The residue that gives this site its character is an arginine, positively charged and lying among methionines and alanines, so a binder must satisfy charge and grease side by side. The target is the SnoaL-like domain-containing protein from Rachicladosporium.

Target sequence: MAAQDALYDTLRSTAERWVLATLPKTPGTNEVDYDRILSLLTPDAEISWGHSLFVSQTPPLRGTKTPDGFLEHMRSMAPRLGTWQIAIADICVDTTKRSAVVRADFDMQAEVDGEVLRNEILFWVKLDESGTKVKASTEFVDPIASGKLRELMMAKAAKAGGGAGKVG

The starting binder was a helical minibinder of 85 residues.

Starting binder sequence: YNKKLFKKHMEKIMDAPNEAEKEMLMKMMQRAIDLMREANATGSEDVKQRAKNMAEGVKFVLRQFMGFSLKQAEQMIQILREMAQ

Folding the sequences together gives this model.
């Protein structure tokens, strides 16, 4: 009972911190804390996206990324976004499997003063034996919201070689 | 320029599923080449900066729409630069 309560709290906290780790360092900006992201991952962490049909049609999201591969993805994406906010709506934790499902709302803008597009995302997270690090994370995004943001990002990039939005 | 590498990278682009995205990338790549040629011909710092900005846009689209690694995207930019000489 007490050991399971402590494990539950640890798993919940780690899953929450993982989902929030991609927030900008300062609200309203696009500067990401990459050390924070990396600190929450095991060295062999496996990061991927679902839904399989959407992913098959979205080349940069195909396959499984290492921690360094995930950071590379973020480094190319984040500077091209205006800003974003993340709100955790709910969490389901399985202490036996050391896993969590996090439901989160990502409110994203390709431009700082532009249209806010909500992407309702599910994270399926597996945690290590300590419960303090992520071993695996699959991010299931809304393909329609992602598609709309990608259209804005392409248009922005083509106009001046400038900014882009998050798609995954 | 490295024609074999260019062909390989172009095949990856053409295999991508979104036709509108491929068309826009092709336009952006041609625009980058045109700006690079103008910069080479005139020596204009303004045109050189516009070429650099377009090249950064091309790299972004290659990485975030076509699935290129940073290295592959940089290889493509260098090919475009050589084509512009």
């Amino acid at each position: 009972m007490a050991a399971q309560d402590a494990l539950y709290d640890t798993l919940r906290s780690t899953a929450e911190r993982w989902v929030l780790a991609t927030l900008p360092k300062t609200p309203g900006t696009n500067e990401v804390d990459y050390d924070r992201i990396l600190s929450l991952l095991t060295p062999d962490a496996e990061i991927s996206w679902g839904h399989s049909l959407f992913v098959s049609q979205t080349p940069p999201l195909r396959g499984t990324k290492t921690p360094d591969g995930f950071l590379e993805h973020m480094r190319s994406m984040a500077p091209r976004l205006g800003t974003w906010q993340i709100a955790i709506a709910d969490i389901c934790v399985d202490t036996t499997k050391r896993s969590a499902v996090v439901r989160a709302d990502f409110d994203m803008q390709a431009e700082v003063d532009g249209e806010v597009l909500r992407n309702e995302i599910l994270f399926w997270v597996k945690l290590d034996e300590s419960g303090t690090k992520v071993k695996a994370s699959t991010e299931f995004v809304d393909p329609i919201a992602s598609g709309k943001l990608r259209e804005l990002m392409m248009a922005k990039a083509a106009k001046a070689g400038g900014g882009a939005g998050k798609v995954g | 320029y490295n024609k074999k590498l260019f062909k390989k990278h172009m095949e990856k682009i053409m295999d991508a599923p979104n036709e509108a995205e491929k068309e826009m990338l092709m336009k952006m790549m041609q625009r980058a080449i045109d700006l690079m040629r103008e910069a080479n011909a005139t020596g204009s710092e303004d045109v050189k900066q516009r070429a650099k900005n377009m090249a950064e846009g091309v790299k972004f689209v290659l990485r975030q729409f076509m699935g290129f690694s940073l290295k592959q995207a940089e290889q493509m930019i260098q090919i475009l630069r050589e084509m512009a000489q």

That arginine is Arg80 of the target. Around it lay the target's Ser76, Met77, Met153 and Ala157, with Glu72 and His73 to one side, Arg150 and Met154 to another, and a glycine-rich loop after Ala160. The binder's helix 3 covered most of this. Its Phe60 sat against Arg80 and the neighboring methionines, Gln64 hydrogen-bonded around His73 and Ser76, and Arg63 paired with Glu72. Helix 2 added Glu21, in a salt bridge with Arg150. Every structure here is a computer model, and every binding outcome is a prediction scored from such models, not a measurement.

### Asn53Val/Phe60Ala

What Asn53Val/Phe60Ala does to binding, by prediction, is weaken it, and by a large margin. The running best remained the starting binder. There, Phe60 of helix 3 lay against the target's Ser76, Met77, Arg80, Met153 and Ala157, while Asn53 only grazed Ala160 and Gly161. The new model placed neither replacement reliably. Alanine is much smaller than phenylalanine, so a lost hydrophobic anchor is a plausible reason, though the pair was tested together.

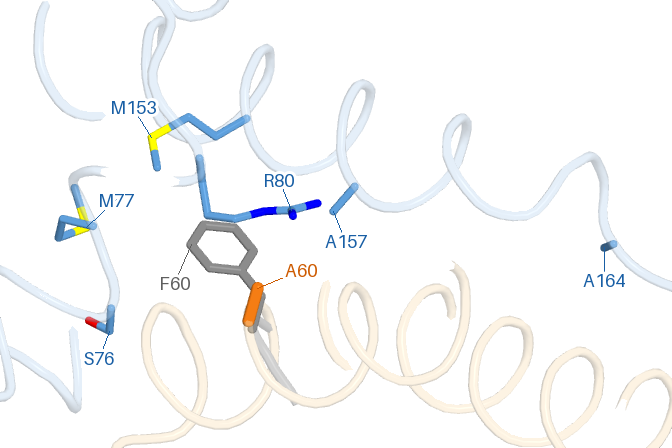
Close-up of Phe60Ala near the target's Ser76, Met77, Arg80, Met153 and Ala157, with the old side chain gray, the new one orange and the target's residues blue. In every panel, a dashed line is a polar contact in that particular model; the text follows the consensus of the predictions, so the two can differ.

### Gly57Tyr/Phe60Trp

My guess, from the modelling, is that Gly57Tyr/Phe60Trp weakens binding, so the running best stood. Gly57, on helix 3, had merely brushed the target's Arg80; Tyr57 reached Arg80, Ala157 and Ala160. Trp60 hydrogen-bonded to the backbone of Ser76 but gave up its contact with Met77. Nearby, Gln64 lost its hydrogen bond to His73. The two bulky rings may have cost more in displaced neighbors than they gained in contact.

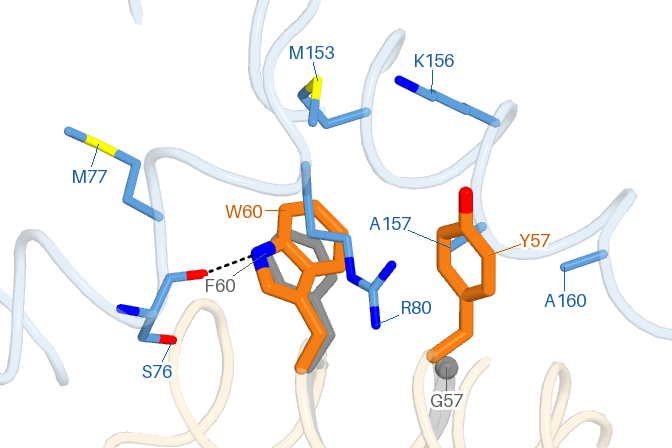
Close-up of Phe60Trp and Gly57Tyr near the target's Met77, Arg80, Met153, Ala157 and Ala160.

### Gln64Asn/Phe65Met

Here's the takeaway for Gln64Asn/Phe65Met: predicted binding deteriorates badly. The running best did not change. On helix 3, Gln64 had used its side chain to hydrogen-bond to His73 and Ser76 of the target, and its backbone to bond to Arg150. Asn64 kept only the Ser76 bond, along with packing on Ser76 and Met77. Met65 still touched Arg150 and Met154, as Phe65 had. Asparagine's shorter side chain probably explains part of the loss, but the pair cannot be separated.

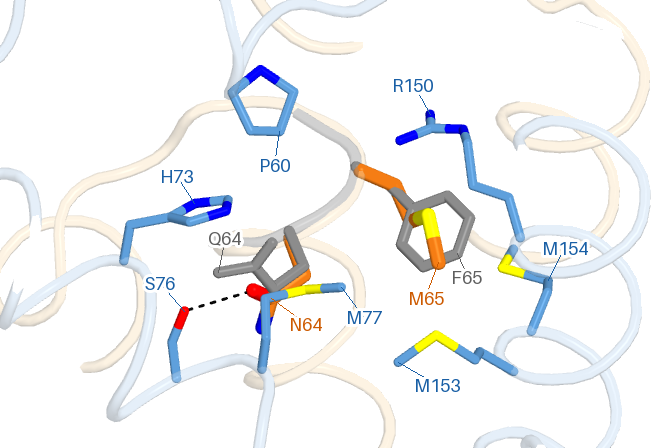
Close-up of Gln64Asn and Phe65Met near the target's His73, Ser76, Met77, Arg150 and Met154.

### Asn53Asp/Glu56Asp

The Asn53Asp/Glu56Asp variant should bind the target more tightly than the running best, according to the prediction, and both substitutions were carried forward. Asp53, on helix 3, settled against the target's Ala160, where Asn53 had made only glancing contact. Asp56 kept the backbone hydrogen bond to Arg80 that Glu56 had made. These modest changes do not really explain the gain, nor do they show which aspartate mattered.

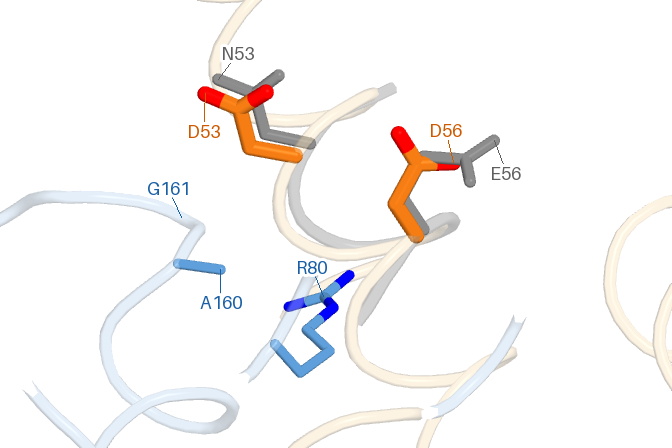
Close-up of Asn53Asp and Glu56Asp near the target's Arg80, Ala160 and Gly161.

### Pro17Asn/Leu70Gln

For the Pro17Asn/Leu70Gln variant, predicted binding to the target probably deteriorates, and heavily. The running best kept Pro17 and Leu70. Pro17, in a loop, had rested on the target's Gln57 and Pro59; Asn17 kept only a slight touch on Gln57. Leu70, on helix 4, was marginal beside Glu72, and so was Gln70. The clearer loss was at position 17, where a polar side chain may suit Pro59 less well, but the trial does not isolate it.

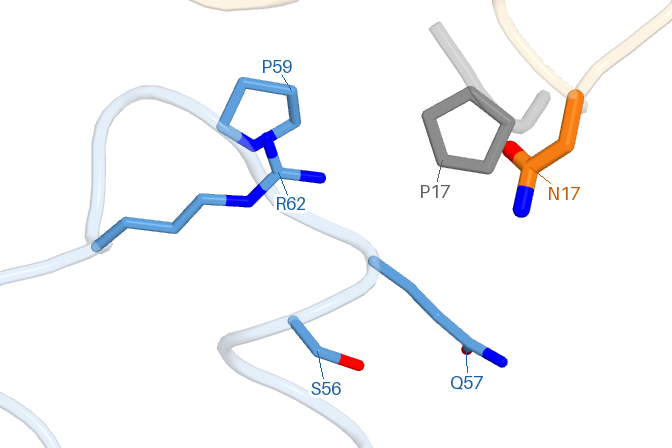
Close-up of Pro17Asn near the target's Gln57 and Pro59.

### Met54Gln/Gln64His

Swap in Met54Gln/Gln64His and the binder ends up, by prediction, a much weaker binder, so neither substitution was kept. Met54, on helix 3, had lightly touched Ala158, Ala160 and Gly161 of the target; Gln54 gained a hydrogen bond to the backbone of Gly161. His64 still bonded to Ser76 and packed nearby, but Gln64's side-chain bonds to His73 were gone. That loss may have outweighed the new bond at Gly161.

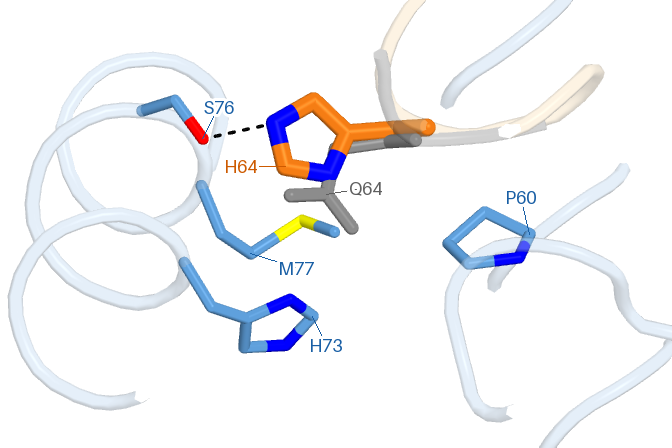
Close-up of Gln64His near the target's His73, Ser76 and Met77.

### Gly57Ala

What Gly57Ala does to binding, the model predicts, is strengthen it, and Ala57 joined the running best. Gly57 had only skimmed the target's Arg80 and Ala157. Ala57 packed on Ala157, while the binder's Asp53 lost its contact with Ala160. Because this was a single substitution, the predicted gain belongs to it. A likely reason is that a methyl group adds a little hydrophobic contact without much bulk.

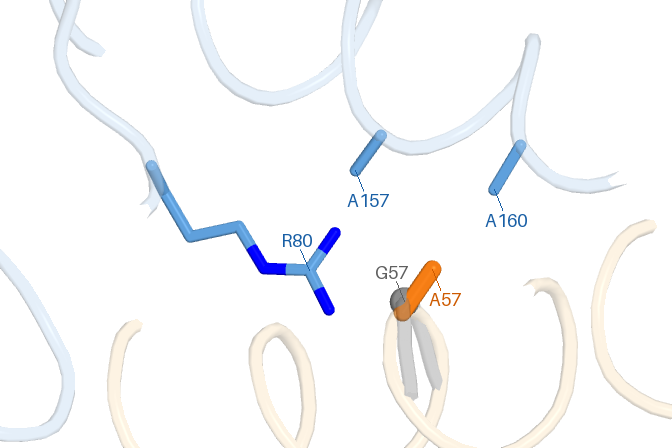
Close-up of Gly57Ala near the target's Arg80, Ala157 and Ala160.

### Phe60Asp/Gln64Ser

My guess, again from the modelling, is that Phe60Asp/Gln64Ser weakens binding, and severely. The running best was left alone. Phe60 had covered the target's Met77, Arg80, Met153 and Ala157; Asp60 formed a salt bridge with Arg80 but dropped the other three. Ser64 lost all of Gln64's hydrogen bonds. One charge pair probably could not repay so much lost contact, though the two changes came together.

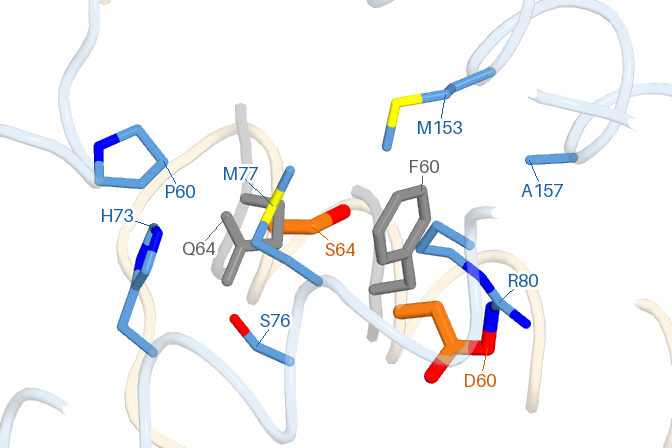
Close-up of Gln64Ser and Phe60Asp near the target's His73, Ser76, Met77, Arg80, Met153 and Ala157.

### Phe65Ile/Leu70Phe

Here's the takeaway for Phe65Ile/Leu70Phe: predicted binding deteriorates by a wide margin, and the running best stayed put. Phe65, on helix 3, had packed on both Arg150 and Met154 of the target; Ile65 kept only Arg150. Phe70 touched Glu72 as faintly as Leu70 had. Contacts made by the binder's Pro17, Arg63 and Gln64 also thinned out. Isoleucine, smaller and not aromatic, may fill this spot less well, but the shared blame cannot be divided.

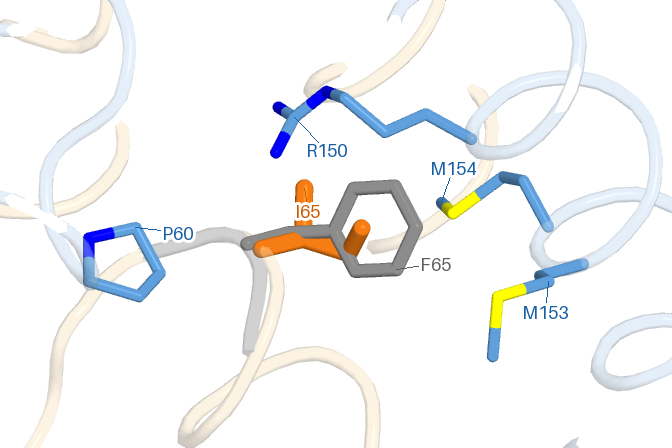
Close-up of Phe65Ile near the target's Arg150, Met153 and Met154.

### Phe60Trp/Leu70Ser

The Phe60Trp/Leu70Ser variant should bind the target far less tightly than the running best, if the prediction holds, so Phe60 and Leu70 remained. Trp60 hydrogen-bonded to the backbone of the target's Ser76 but lost Met77. Ser70 stayed marginal near Glu72. Meanwhile Gln64 lost its side-chain bonds to His73, and Arg63 its bond to the backbone of Glu72. As before, the larger ring may have disturbed its neighbors.

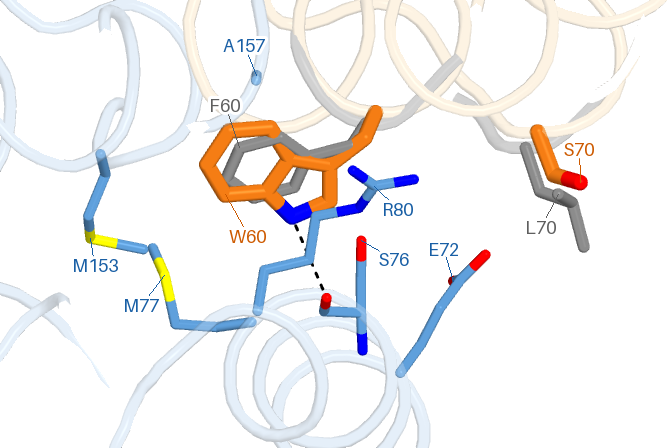
Close-up of Phe60Trp and Leu70Ser near the target's Glu72, Ser76, Met77, Arg80, Met153 and Ala157.

### Ala57Trp/Phe60Pro

For the Ala57Trp/Phe60Pro variant, predicted binding to the target probably deteriorates, again by a large margin. Both substitutions were dropped. Ala57 had packed on the target's Ala157, and Phe60 on Met77, Arg80, Met153 and Ala157. Neither new side chain was placed dependably, so contacts cannot be compared. Proline disfavors the middle of a helix, which may well have contributed.

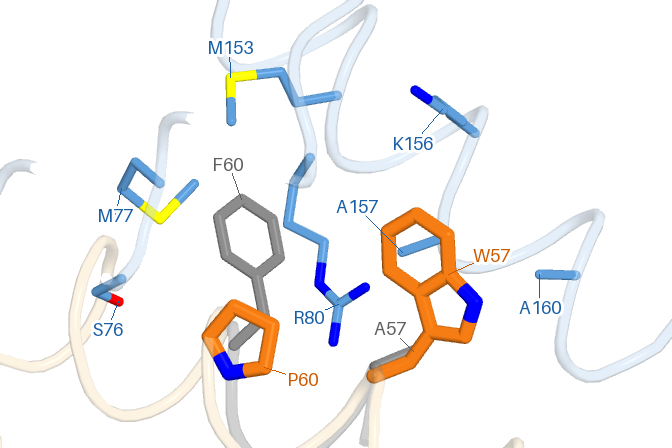
Close-up of Phe60Pro and Ala57Trp near the target's Met77, Arg80, Met153 and Ala157.

### Arg63Lys

Swap in Arg63Lys and the binder ends up, by prediction, binding much like the running best, which kept its arginine. Arg63, on helix 3, had formed a salt bridge with the target's Glu72 and a hydrogen bond to that residue's backbone. Lys63 kept only the salt bridge. The retained positive charge may be why so little changed.

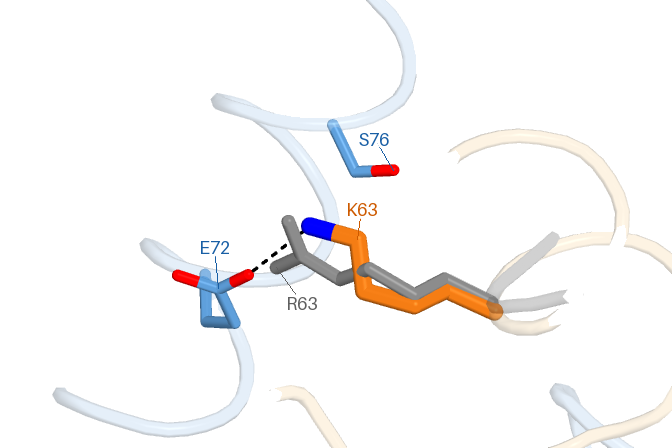
Close-up of Arg63Lys near the target's Glu72 and Ser76.

### Gln30Glu

What Gln30Glu does to binding is, as far as the model can tell, leave it about as it was. The running best kept Gln30. This helix 2 residue had no steady contact with the target, and neither did Glu30, which fits the flat result.

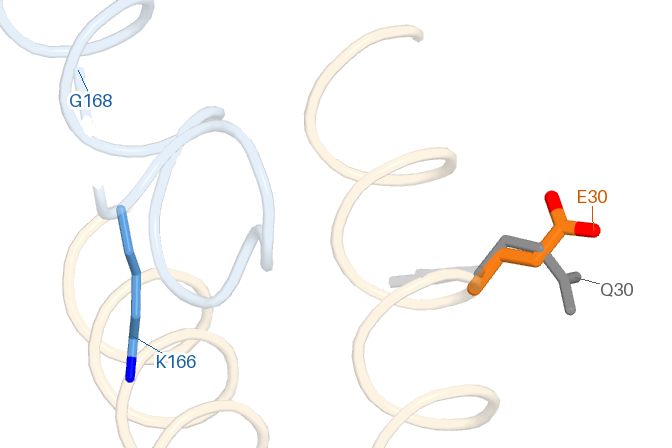
Close-up of Gln30Glu near the target's Lys166 and Gly168.

### Arg50Lys/Ala57Pro

My guess, based on the computed interface, is that Arg50Lys/Ala57Pro weakens binding, so the running best held. Arg50, on helix 3, had packed on the target's Gly161, and Lys50 lost that hold. Pro57 touched both Ala157 and Ala160, more than Ala57 had. Extra contact did not rescue the design; proline's poor fit within a helix is one possible reason.

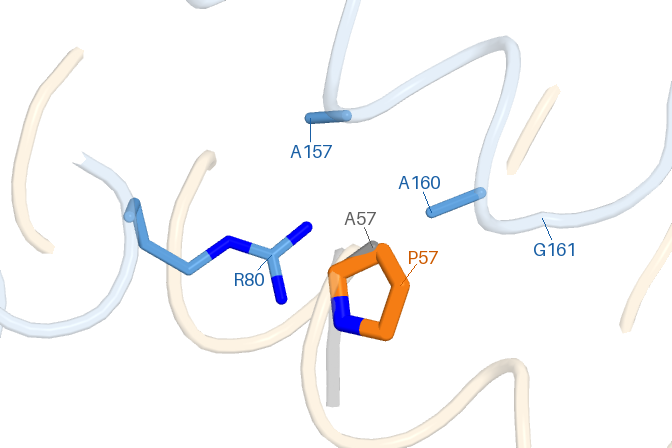
Close-up of Ala57Pro near the target's Arg80, Ala157, Ala160 and Gly161.

### Met24Glu/Arg63Gln

Here's the takeaway for Met24Glu/Arg63Gln: predicted binding improves, and both substitutions entered the running best. Glu24, on helix 2, lay against the target's Met154 and Ala158 just as Met24 had. Gln63 gave up the salt bridge with Glu72 and packed on Ser76 instead, while Leu70 gained a backbone hydrogen bond to Glu72. The contacts do not account for the gain, and the pair leaves its source open.

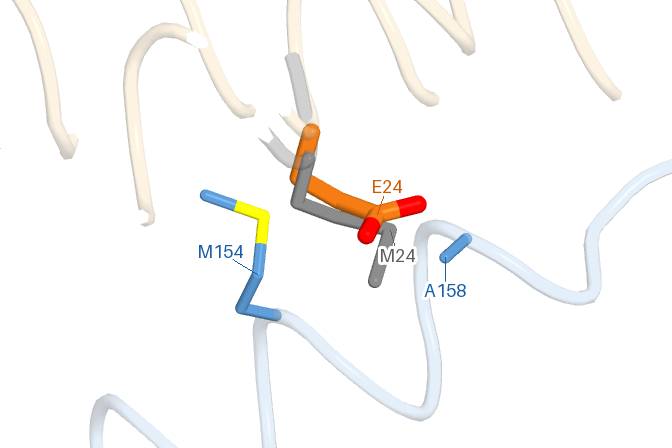
Close-up of Met24Glu near the target's Met154 and Ala158.

### Arg31Lys

The Arg31Lys variant should bind the target about as well as the running best, by prediction, and Arg31 was retained. Arg31, on helix 2, had hydrogen-bonded to the backbone of the target's Gly161; Lys31 merely grazed Ala160. That bond apparently contributed little to the prediction.

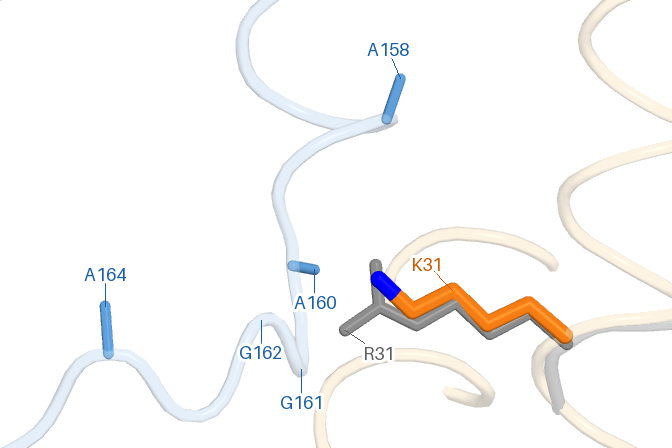
Close-up of Arg31Lys near the target's Ala158, Ala160 and Gly161.

### Arg50Gly/Ala57Tyr

For the Arg50Gly/Ala57Tyr variant, predicted binding to the target probably deteriorates, and the running best was unchanged. Gly50 lost Arg50's contact with the target's Gly161. Tyr57 spread over Arg80, Ala157 and Ala160, but the binder's Phe60 lost Ala157. Tyrosine's bulk may have crowded Phe60, although the loss at position 50 could also matter.

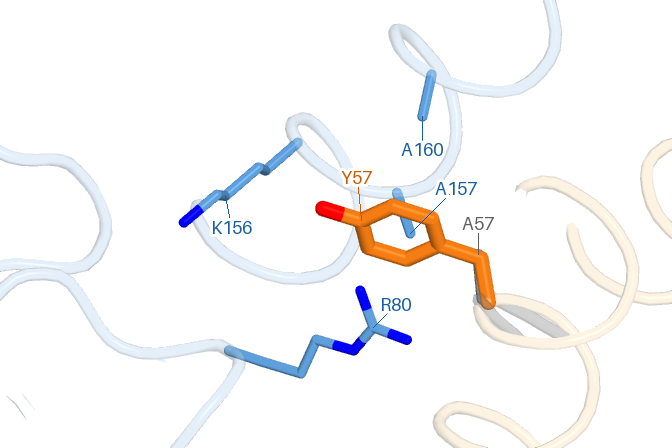
Close-up of Ala57Tyr near the target's Arg80, Ala157 and Ala160.

### The final binder and its lessons

The overall best was the running best after Met24Glu/Arg63Gln, predicted to bind far better than the start. It carried Met24Glu, Asn53Asp, Glu56Asp, Gly57Ala and Arg63Gln.

Final binder sequence: YNKKLFKKHMEKIMDAPNEAEKEELMKMMQRAIDLMREANATGSEDVKQRAKDMADAVKFVLQQFMGFSLKQAEQMIQILREMAQ

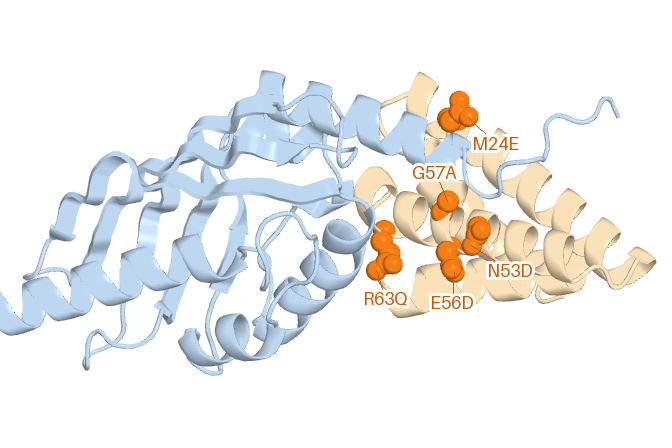
The whole final complex, with the target pale blue, the binder pale orange and the side chains that differ from the start shown as orange spheres.

The predictions favor a binder whose helix 3 carries the interface. Position 60 wants phenylalanine against the target's Met77, Arg80, Met153 and Ala157: alanine, aspartate, proline and tryptophan all appeared in weaker designs, though always with a partner. Position 64 wants glutamine, able to bond around His73 and Ser76; asparagine, histidine and serine fared badly, also in pairs. Phenylalanine at 65, over Arg150 and Met154, is best kept on similar evidence.

Position 57 wants something small. Alanine helped on its own, whereas tyrosine, tryptophan and proline came only with losses, so more contact is not automatically better. Proline at 17 and arginine at 50 look worth keeping, with less certainty. Aspartates at 53 and 56 are favored as a pair, as are glutamate at 24 and glutamine at 63. The salt bridge from position 63 to Glu72 thus seems dispensable, and positions 30 and 31 tolerated the single changes tried. Above all, the predictions advise against trading Phe60's broad contact for a lone charge pair with Arg80.